Biochemist: The target is an HPr family phosphocarrier protein from a Deltaproteobacteria bacterium: MADESNLRAQLTLKNKQGLHARAAAVFVRALAGLKAEVSVTWQDRVVNGRSMLDLMTLGAPYGSVLEIQINGADADAALAALSKVAEDRFYEE

The starting nanobody, numbered sequentially along the chain, is: DVQLVESGGGLVQPGGSLRLSCAASGRTFSDRKMGWFRQAPGKEREFVVAILNPAITLDAVSLEGRFTISRDNAKNTVYLQINSLRPEDTAVYYCASGRRTFGSAGYLEDYYAYWGQGTLVTVSS

Computed backbone of the complex, before any changes:
Amino acid sequence: MADESNLRAQLTLKNKQGLHARAAAVFVRALAGLKAEVSVTWQDRVVNGRSMLDLMTLGAPYGSVLEIQINGADADAALAALSKVAEDRFYEE
Amino acid sequence: DVQLVESGGGLVQPGGSLRLSCAASGRTFSDRKMGWFRQAPGKEREFVVAILNPAITLDAVSLEGRFTISRDNAKNTVYLQINSLRPEDTAVYYCASGRRTFGSAGYLEDYYAYWGQGTLVTVSS
Repeated sequence: MADESNLRAQLTLKNKQGLHARAAAVFVRALAGLKAEVSVTWQDRVVNGRSMLDLMTLGAPYGSVLEIQINGADADAALAALSKVAEDRFYEE
Repeated sequence: DVQLVESGGGLVQPGGSLRLSCAASGRTFSDRKMGWFRQAPGKEREFVVAILNPAITLDAVSLEGRFTISRDNAKNTVYLQINSLRPEDTAVYYCASGRRTFGSAGYLEDYYAYWGQGTLVTVSS
């Protein structure tokens, strides 16, 4: 059962460069000020979704599906922010 | 004016897999939130998975990642792939269509405007 404070989502990278430095920065900035823990899993590696450097270490290319776990008081807002960024291709190609 | 029709339910053995389909008629739904819910006998209907936009899907943590939603916009069809079936997955599965909104409440029934009549999945040996 999903609830407002503990969410699991699958985010597909629709931007052609994948989870590179700029996209990672956009991801982290989308979460700014939100009281939620965010972890990102790809290919069995789990990283801190608030760390640009950690996100870059995944090396996830275009089309990759990242598993996002969001926990905290602002989990709904965090999901909304990440959903917008993902739909908009991290504001790039 | 929107009608959703689920299909693909049936009897399946534990550990098996099943793919359900949800065909929409009357309009394109590529920009709409779509979800799957289920109701086991004697229980409240519960959230399974949703696609919120082309880049984001949401699933119930308690279902341990065994349920995957996908969409084929050309066919106006949404799919539910169910893997590693267990007896407790026995339920009527409902497809639902919501309003186009970013990010919130994809797990709440109240945000879905259109519902199919359901397809029964029975897991037994």

Structural biologist: All structures and binding changes here are computed predictions, not measurements.

Biochemist: Should the nanobody substitutions P54T/T57L/S104P be avoided?

Structural biologist: As a set, yes: predicted binding falls sharply against the starting design, our reference. In CDR2, T54 gains hydrogen bonds to the backbone of target S83 and E87, but L57 loses threonine's bonds to target Q10. In CDR3, P104 settles against target D76. The pose shifts, and the backbone pairing between binder A55 and target T12 gives way to pairing elsewhere along that strand. No single substitution can be blamed.

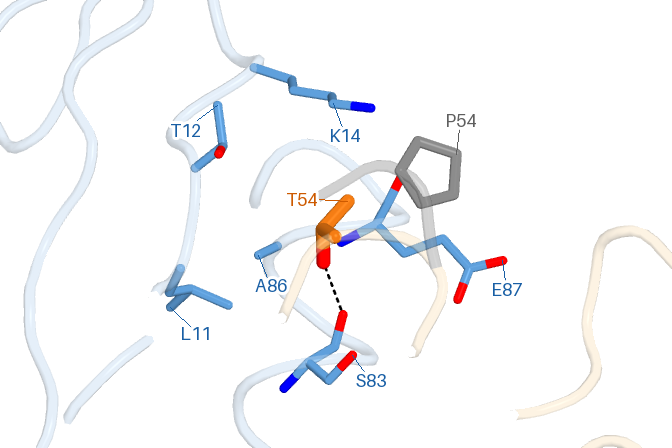
P54T near target S83, A86 and E87, with the old side chain gray, the new one orange and target residues blue. The close-ups each come from a single predicted structure, whose polar contacts are dashed; the text follows the consensus of the predictions, so the two can differ.

Biochemist: Is I56D/L58V/F102L a gain, a loss or neutral?

Structural biologist: A large predicted loss, with no reliable binding pose. In the reference, binder I56 rests on target L11, S83 and A86, and L58 on target A9 and L79, while F102 has no lasting contact. Putting a charge on this largely nonpolar surface is a plausible cause, though the substitutions aren't separated.

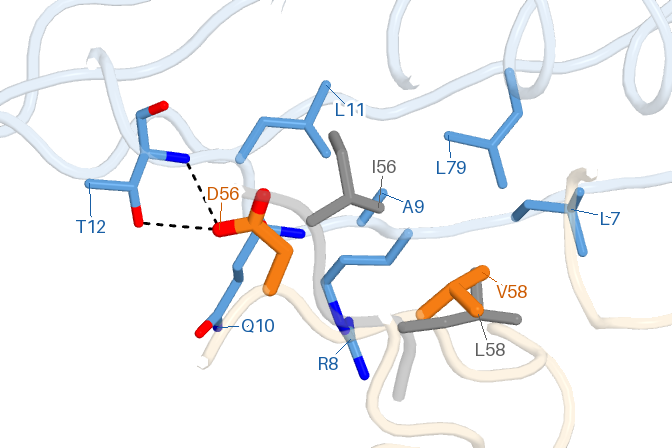
I56D and L58V beside target A9, L11 and L79.

Biochemist: What's the likely effect of N53H?

Structural biologist: Likely a large loss in binding. Binder N53 hydrogen-bonds to the backbone of target S83 and lies against E87, both in a helix. With histidine, the model finds no convincing placement for the nanobody. The ring may be too bulky to take over from the small amide.

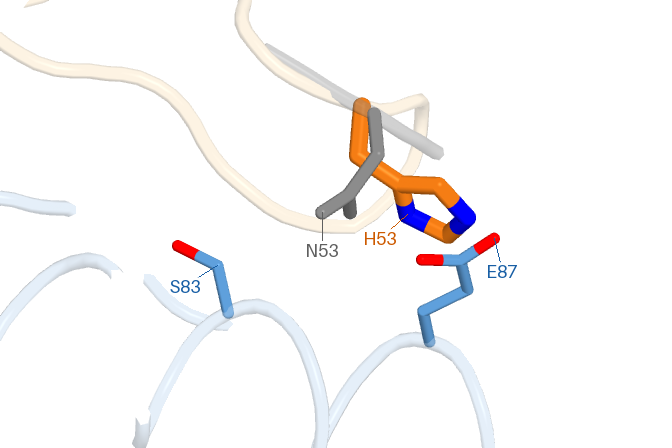
N53H with target S83 and E87.

Biochemist: Should N53R be avoided?

Structural biologist: Yes, predicted binding drops steeply, again without a trustworthy pose. Arginine could in principle pair with target E87, but both larger replacements fare badly. I infer that asparagine's compact fit against target S83 matters more than complementary charge.

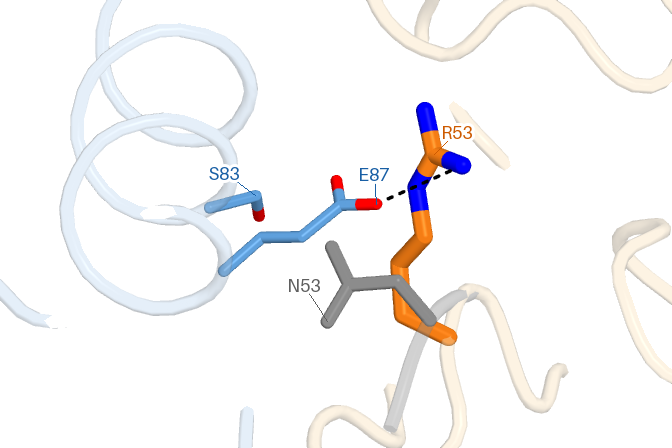
N53R with target S83 and E87.

Biochemist: How would you label A55M: gain, loss or neutral?

Structural biologist: A predicted loss. Methionine keeps alanine's backbone pairing with target T12 and its packing on K14 and A86, and also reaches E87. However, binder N53 loses its hold on target S83 and E87, and binder I56 leaves A86. The longer side chain seems to crowd its neighbors.

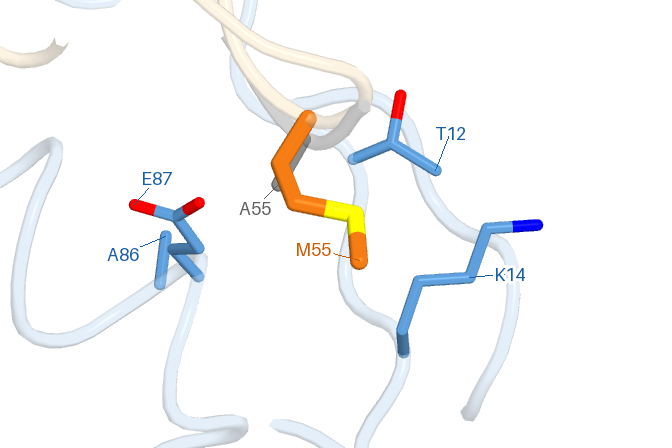
A55M among target T12, K14, A86 and E87.

Biochemist: What would you expect from T57D?

Structural biologist: Probably much weaker binding, and no credible complex emerges. Binder T57 holds target Q10 through both backbone and side-chain hydrogen bonds. Threonine's branched shape suits strand pairing, whereas aspartate generally forms strands poorly, which may explain the result.

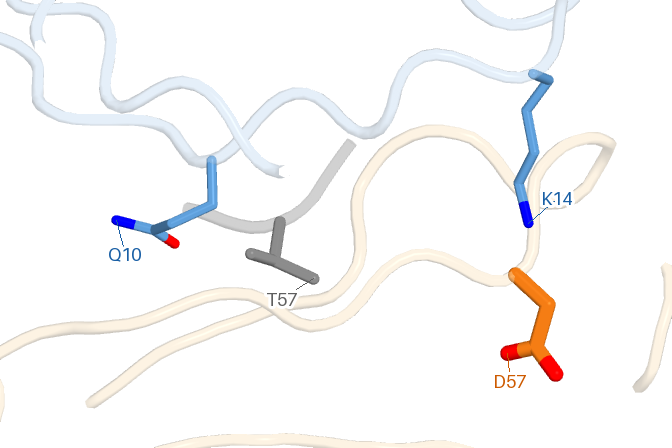
T57D laid onto the reference pose, near target Q10 and K14.

Biochemist: Is T57L/L58I/G103D one to avoid?

Structural biologist: Yes, the modelled loss is large. L57 keeps the backbone pairing with target Q10 but cannot make threonine's side-chain bond, and binder D59 loses its bond to Q10 too. I58 still covers target A9 and L79, and binder V61 gains packing on target N6, L7 and R8. In CDR3, G103 skims the target helix, while D103 only grazes A80. A weaker grip on Q10 may contribute, but the cause isn't isolated.

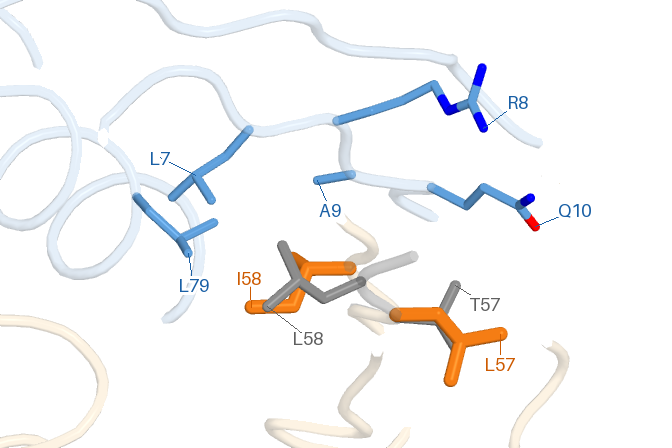
T57L and L58I near target A9, Q10 and L79.

Biochemist: Gain, loss or neutral for Y107W?

Structural biologist: A loss, as predicted. This CDR3 tyrosine lies against target A2, E4 and L7. Tryptophan keeps L7 but trades the others for target D76, and binder V61 picks up target N6. Perhaps the larger ring fits less well, though the contacts don't settle it.

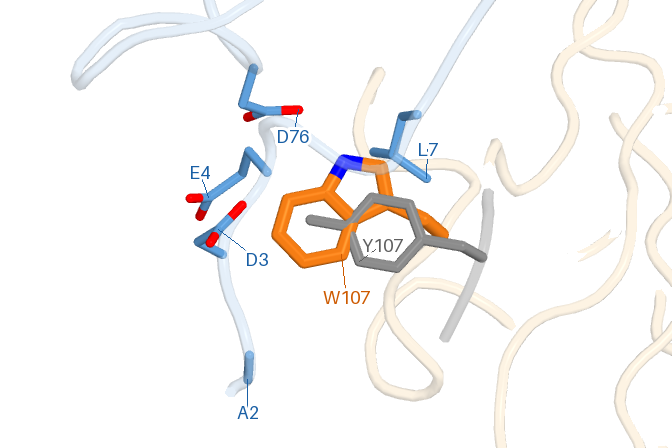
Y107W with target A2, E4, L7 and D76.

Biochemist: What's the likely effect of S104G?

Structural biologist: Likely a gain in binding, so this becomes the reference. Binder S104 only brushes target D76, and glycine has no persistent contact, so direct interactions don't explain it. Glycine's flexibility may let CDR3 settle more comfortably.

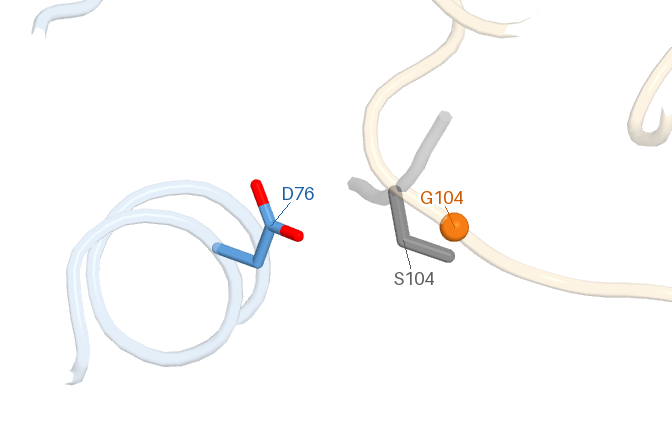
S104G near target D76.

Biochemist: On that background, should Y107F be avoided?

Structural biologist: Yes, binding is predicted to fall a long way. In the current reference, binder Y107 contacts target L7 and hydrogen-bonds to D76. Phenylalanine lacks the hydroxyl and lies instead against target A2, D3, E4 and L7. Binder A55 also loses target K14, and new bonds from binder N53 to target S83 and binder A105 to target D76 don't compensate. Together with the tryptophan result, this suggests that tyrosine's size and hydroxyl both suit the site.

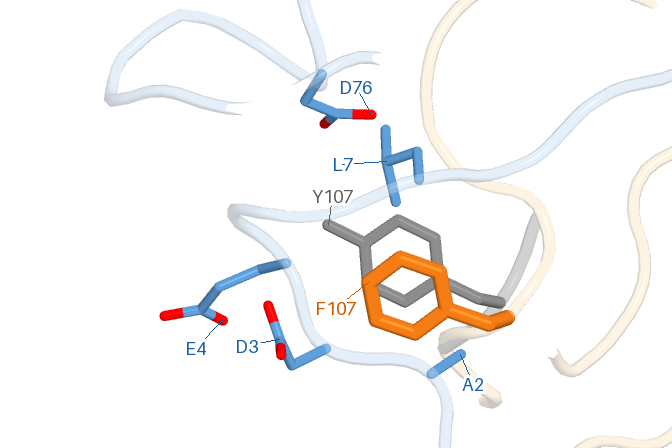
Y107F with target A2, D3, E4, L7 and D76.

Biochemist: How would you classify R32H/I56F/Y111Q?

Structural biologist: As a predicted gain, and it joins S104G in the reference. F56 keeps isoleucine's contacts with target L11 and S83, gives up A86, and adds A9, L79 and L82. An aromatic ring plausibly fills this hydrophobic patch between strand and helix more fully. In CDR3, Q111 hydrogen-bonds to target D76 where Y111 had no stable contact, although binder Y107 loses a bond to D76. Framework F47 now reaches target L7, and position 32 in CDR1 stays off the interface. The credit belongs to the set.

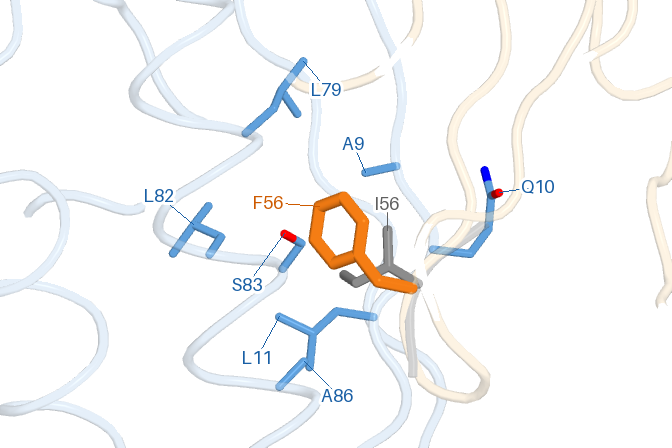
I56F among target A9, L11, L79, L82, S83 and A86.

Biochemist: What is F56Y likely to do?

Structural biologist: It likely weakens binding. Tyrosine keeps most of the ring's contacts and adds target A86, but exchanges packing on target L79 for a hydrogen bond to its backbone. That bond may not repay the cost of burying a hydroxyl.

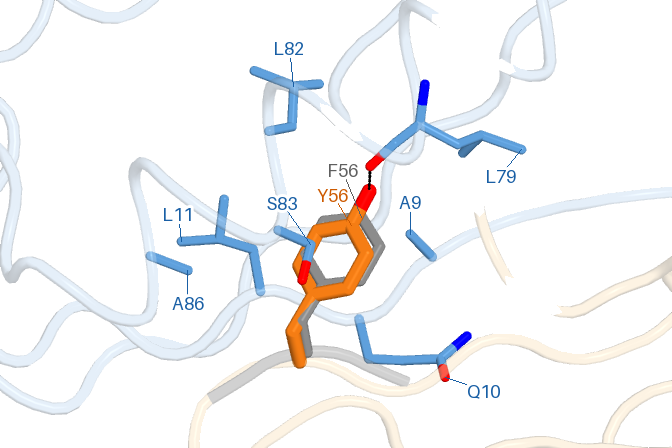
F56Y among target A9, L11, L79, L82, S83 and A86.

Biochemist: Should T101D be avoided?

Structural biologist: Not necessarily; it's predicted to be neutral, so the reference stands. Neither residue at this CDR3 position engages the target consistently, which is probably why the charge is tolerated.

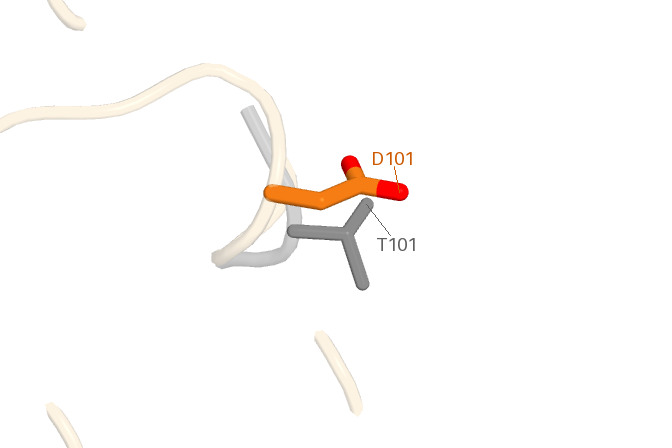
T101D, with no target residue close enough to be drawn.

Biochemist: Would you call F29L a gain, a loss or neutral?

Structural biologist: Neutral in the model, and it isn't carried forward. This CDR1 position makes no sustained target contact with either side chain. Binder A105 loses its packing on target D76, apparently at little cost.

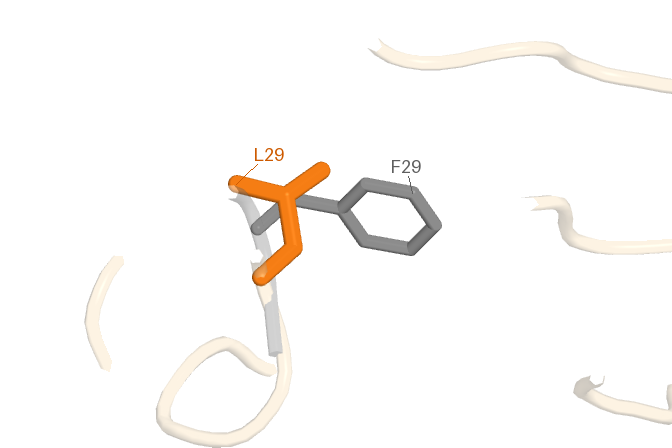
F29L, with no target residue near enough to show.

Biochemist: What's the likely effect of F56E?

Structural biologist: Likely a severe loss in binding, with no dependable pose. Glutamate replaces the ring nestled among target A9, L11, L79, L82 and S83. Burying a carboxylate there should be costly, consistent with the milder setback from tyrosine and with the variant containing I56D.

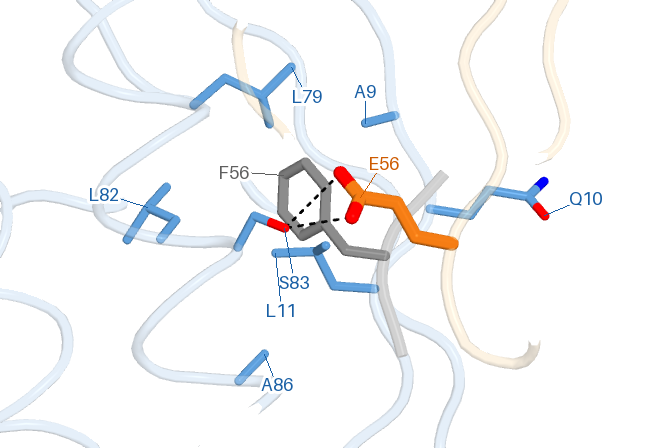
F56E among target A9, L11, L79, L82 and S83.

Biochemist: Should L108A be avoided?

Structural biologist: Not necessarily; predicted binding is about the same, and the reference is unchanged. Neither side chain at this CDR3 position holds on to the target. Binder S62 gains a bond to target N6, and binder Y107 gains contacts with target A2 and D76, while binder A105 loses packing on D76. These shifts appear to matter little overall.

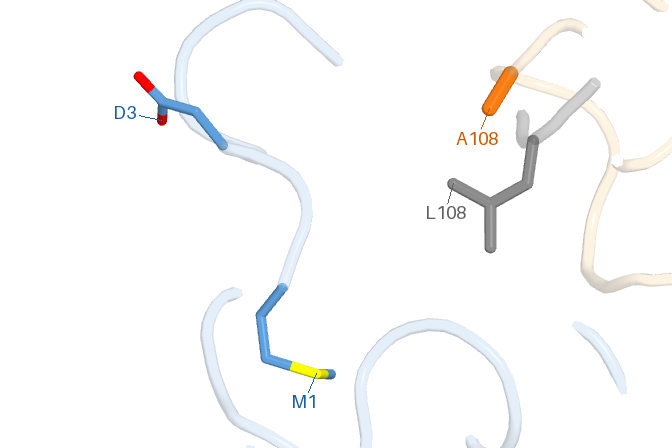
L108A near target M1 and D3.

Biochemist: Which design is best overall?

Structural biologist: The one carrying R32H/I56F/S104G/Y111Q, predicted to bind far better than the start, with a confidently modelled interface. Its sequence is: DVQLVESGGGLVQPGGSLRLSCAASGRTFSDHKMGWFRQAPGKEREFVVAILNPAFTLDAVSLEGRFTISRDNAKNTVYLQINSLRPEDTAVYYCASGRRTFGGAGYLEDQYAYWGQGTLVTVSS

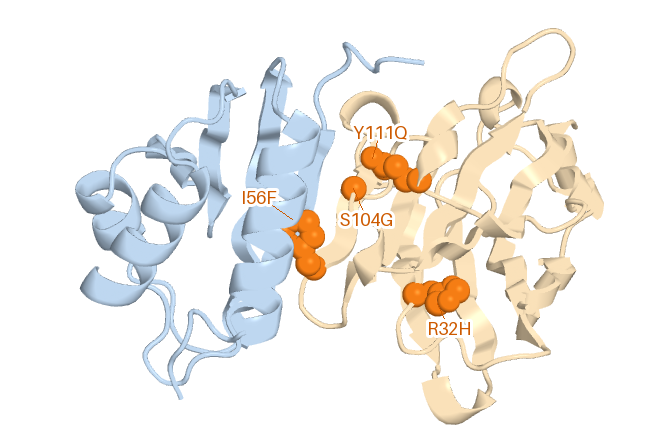
The final complex, with the target pale blue, the binder pale orange and side chains that differ from the start as orange spheres.

Biochemist: So what does this target want from a binder?

Structural biologist: The predictions favor a CDR2 that pairs along the target's strand, with the backbones of binder A55, T57, D59 and framework V61 meeting target T12, Q10, R8 and N6. They prefer small alanine at 55, threonine at 57 to bond with target Q10, and compact asparagine at 53 against the helix. Position 56 suits a nonpolar side chain, with phenylalanine in the best design, and binder L58 shares its contacts with target A9 and L79.

Around that core, binder D59 and R100 form salt bridges with target R8 and E87, though neither is varied here. In CDR3, the predictions favor glycine at 104 and tyrosine at 107, with binder A105, Y107 and Q111 gathered around target D76.

They disfavor extra bulk at binder positions 53 and 55, a hydroxyl or negative charge at 56, aspartate at 57, and other aromatics at 107. The substitutions tried away from the interface at 29, 101 and 108 make little predicted difference.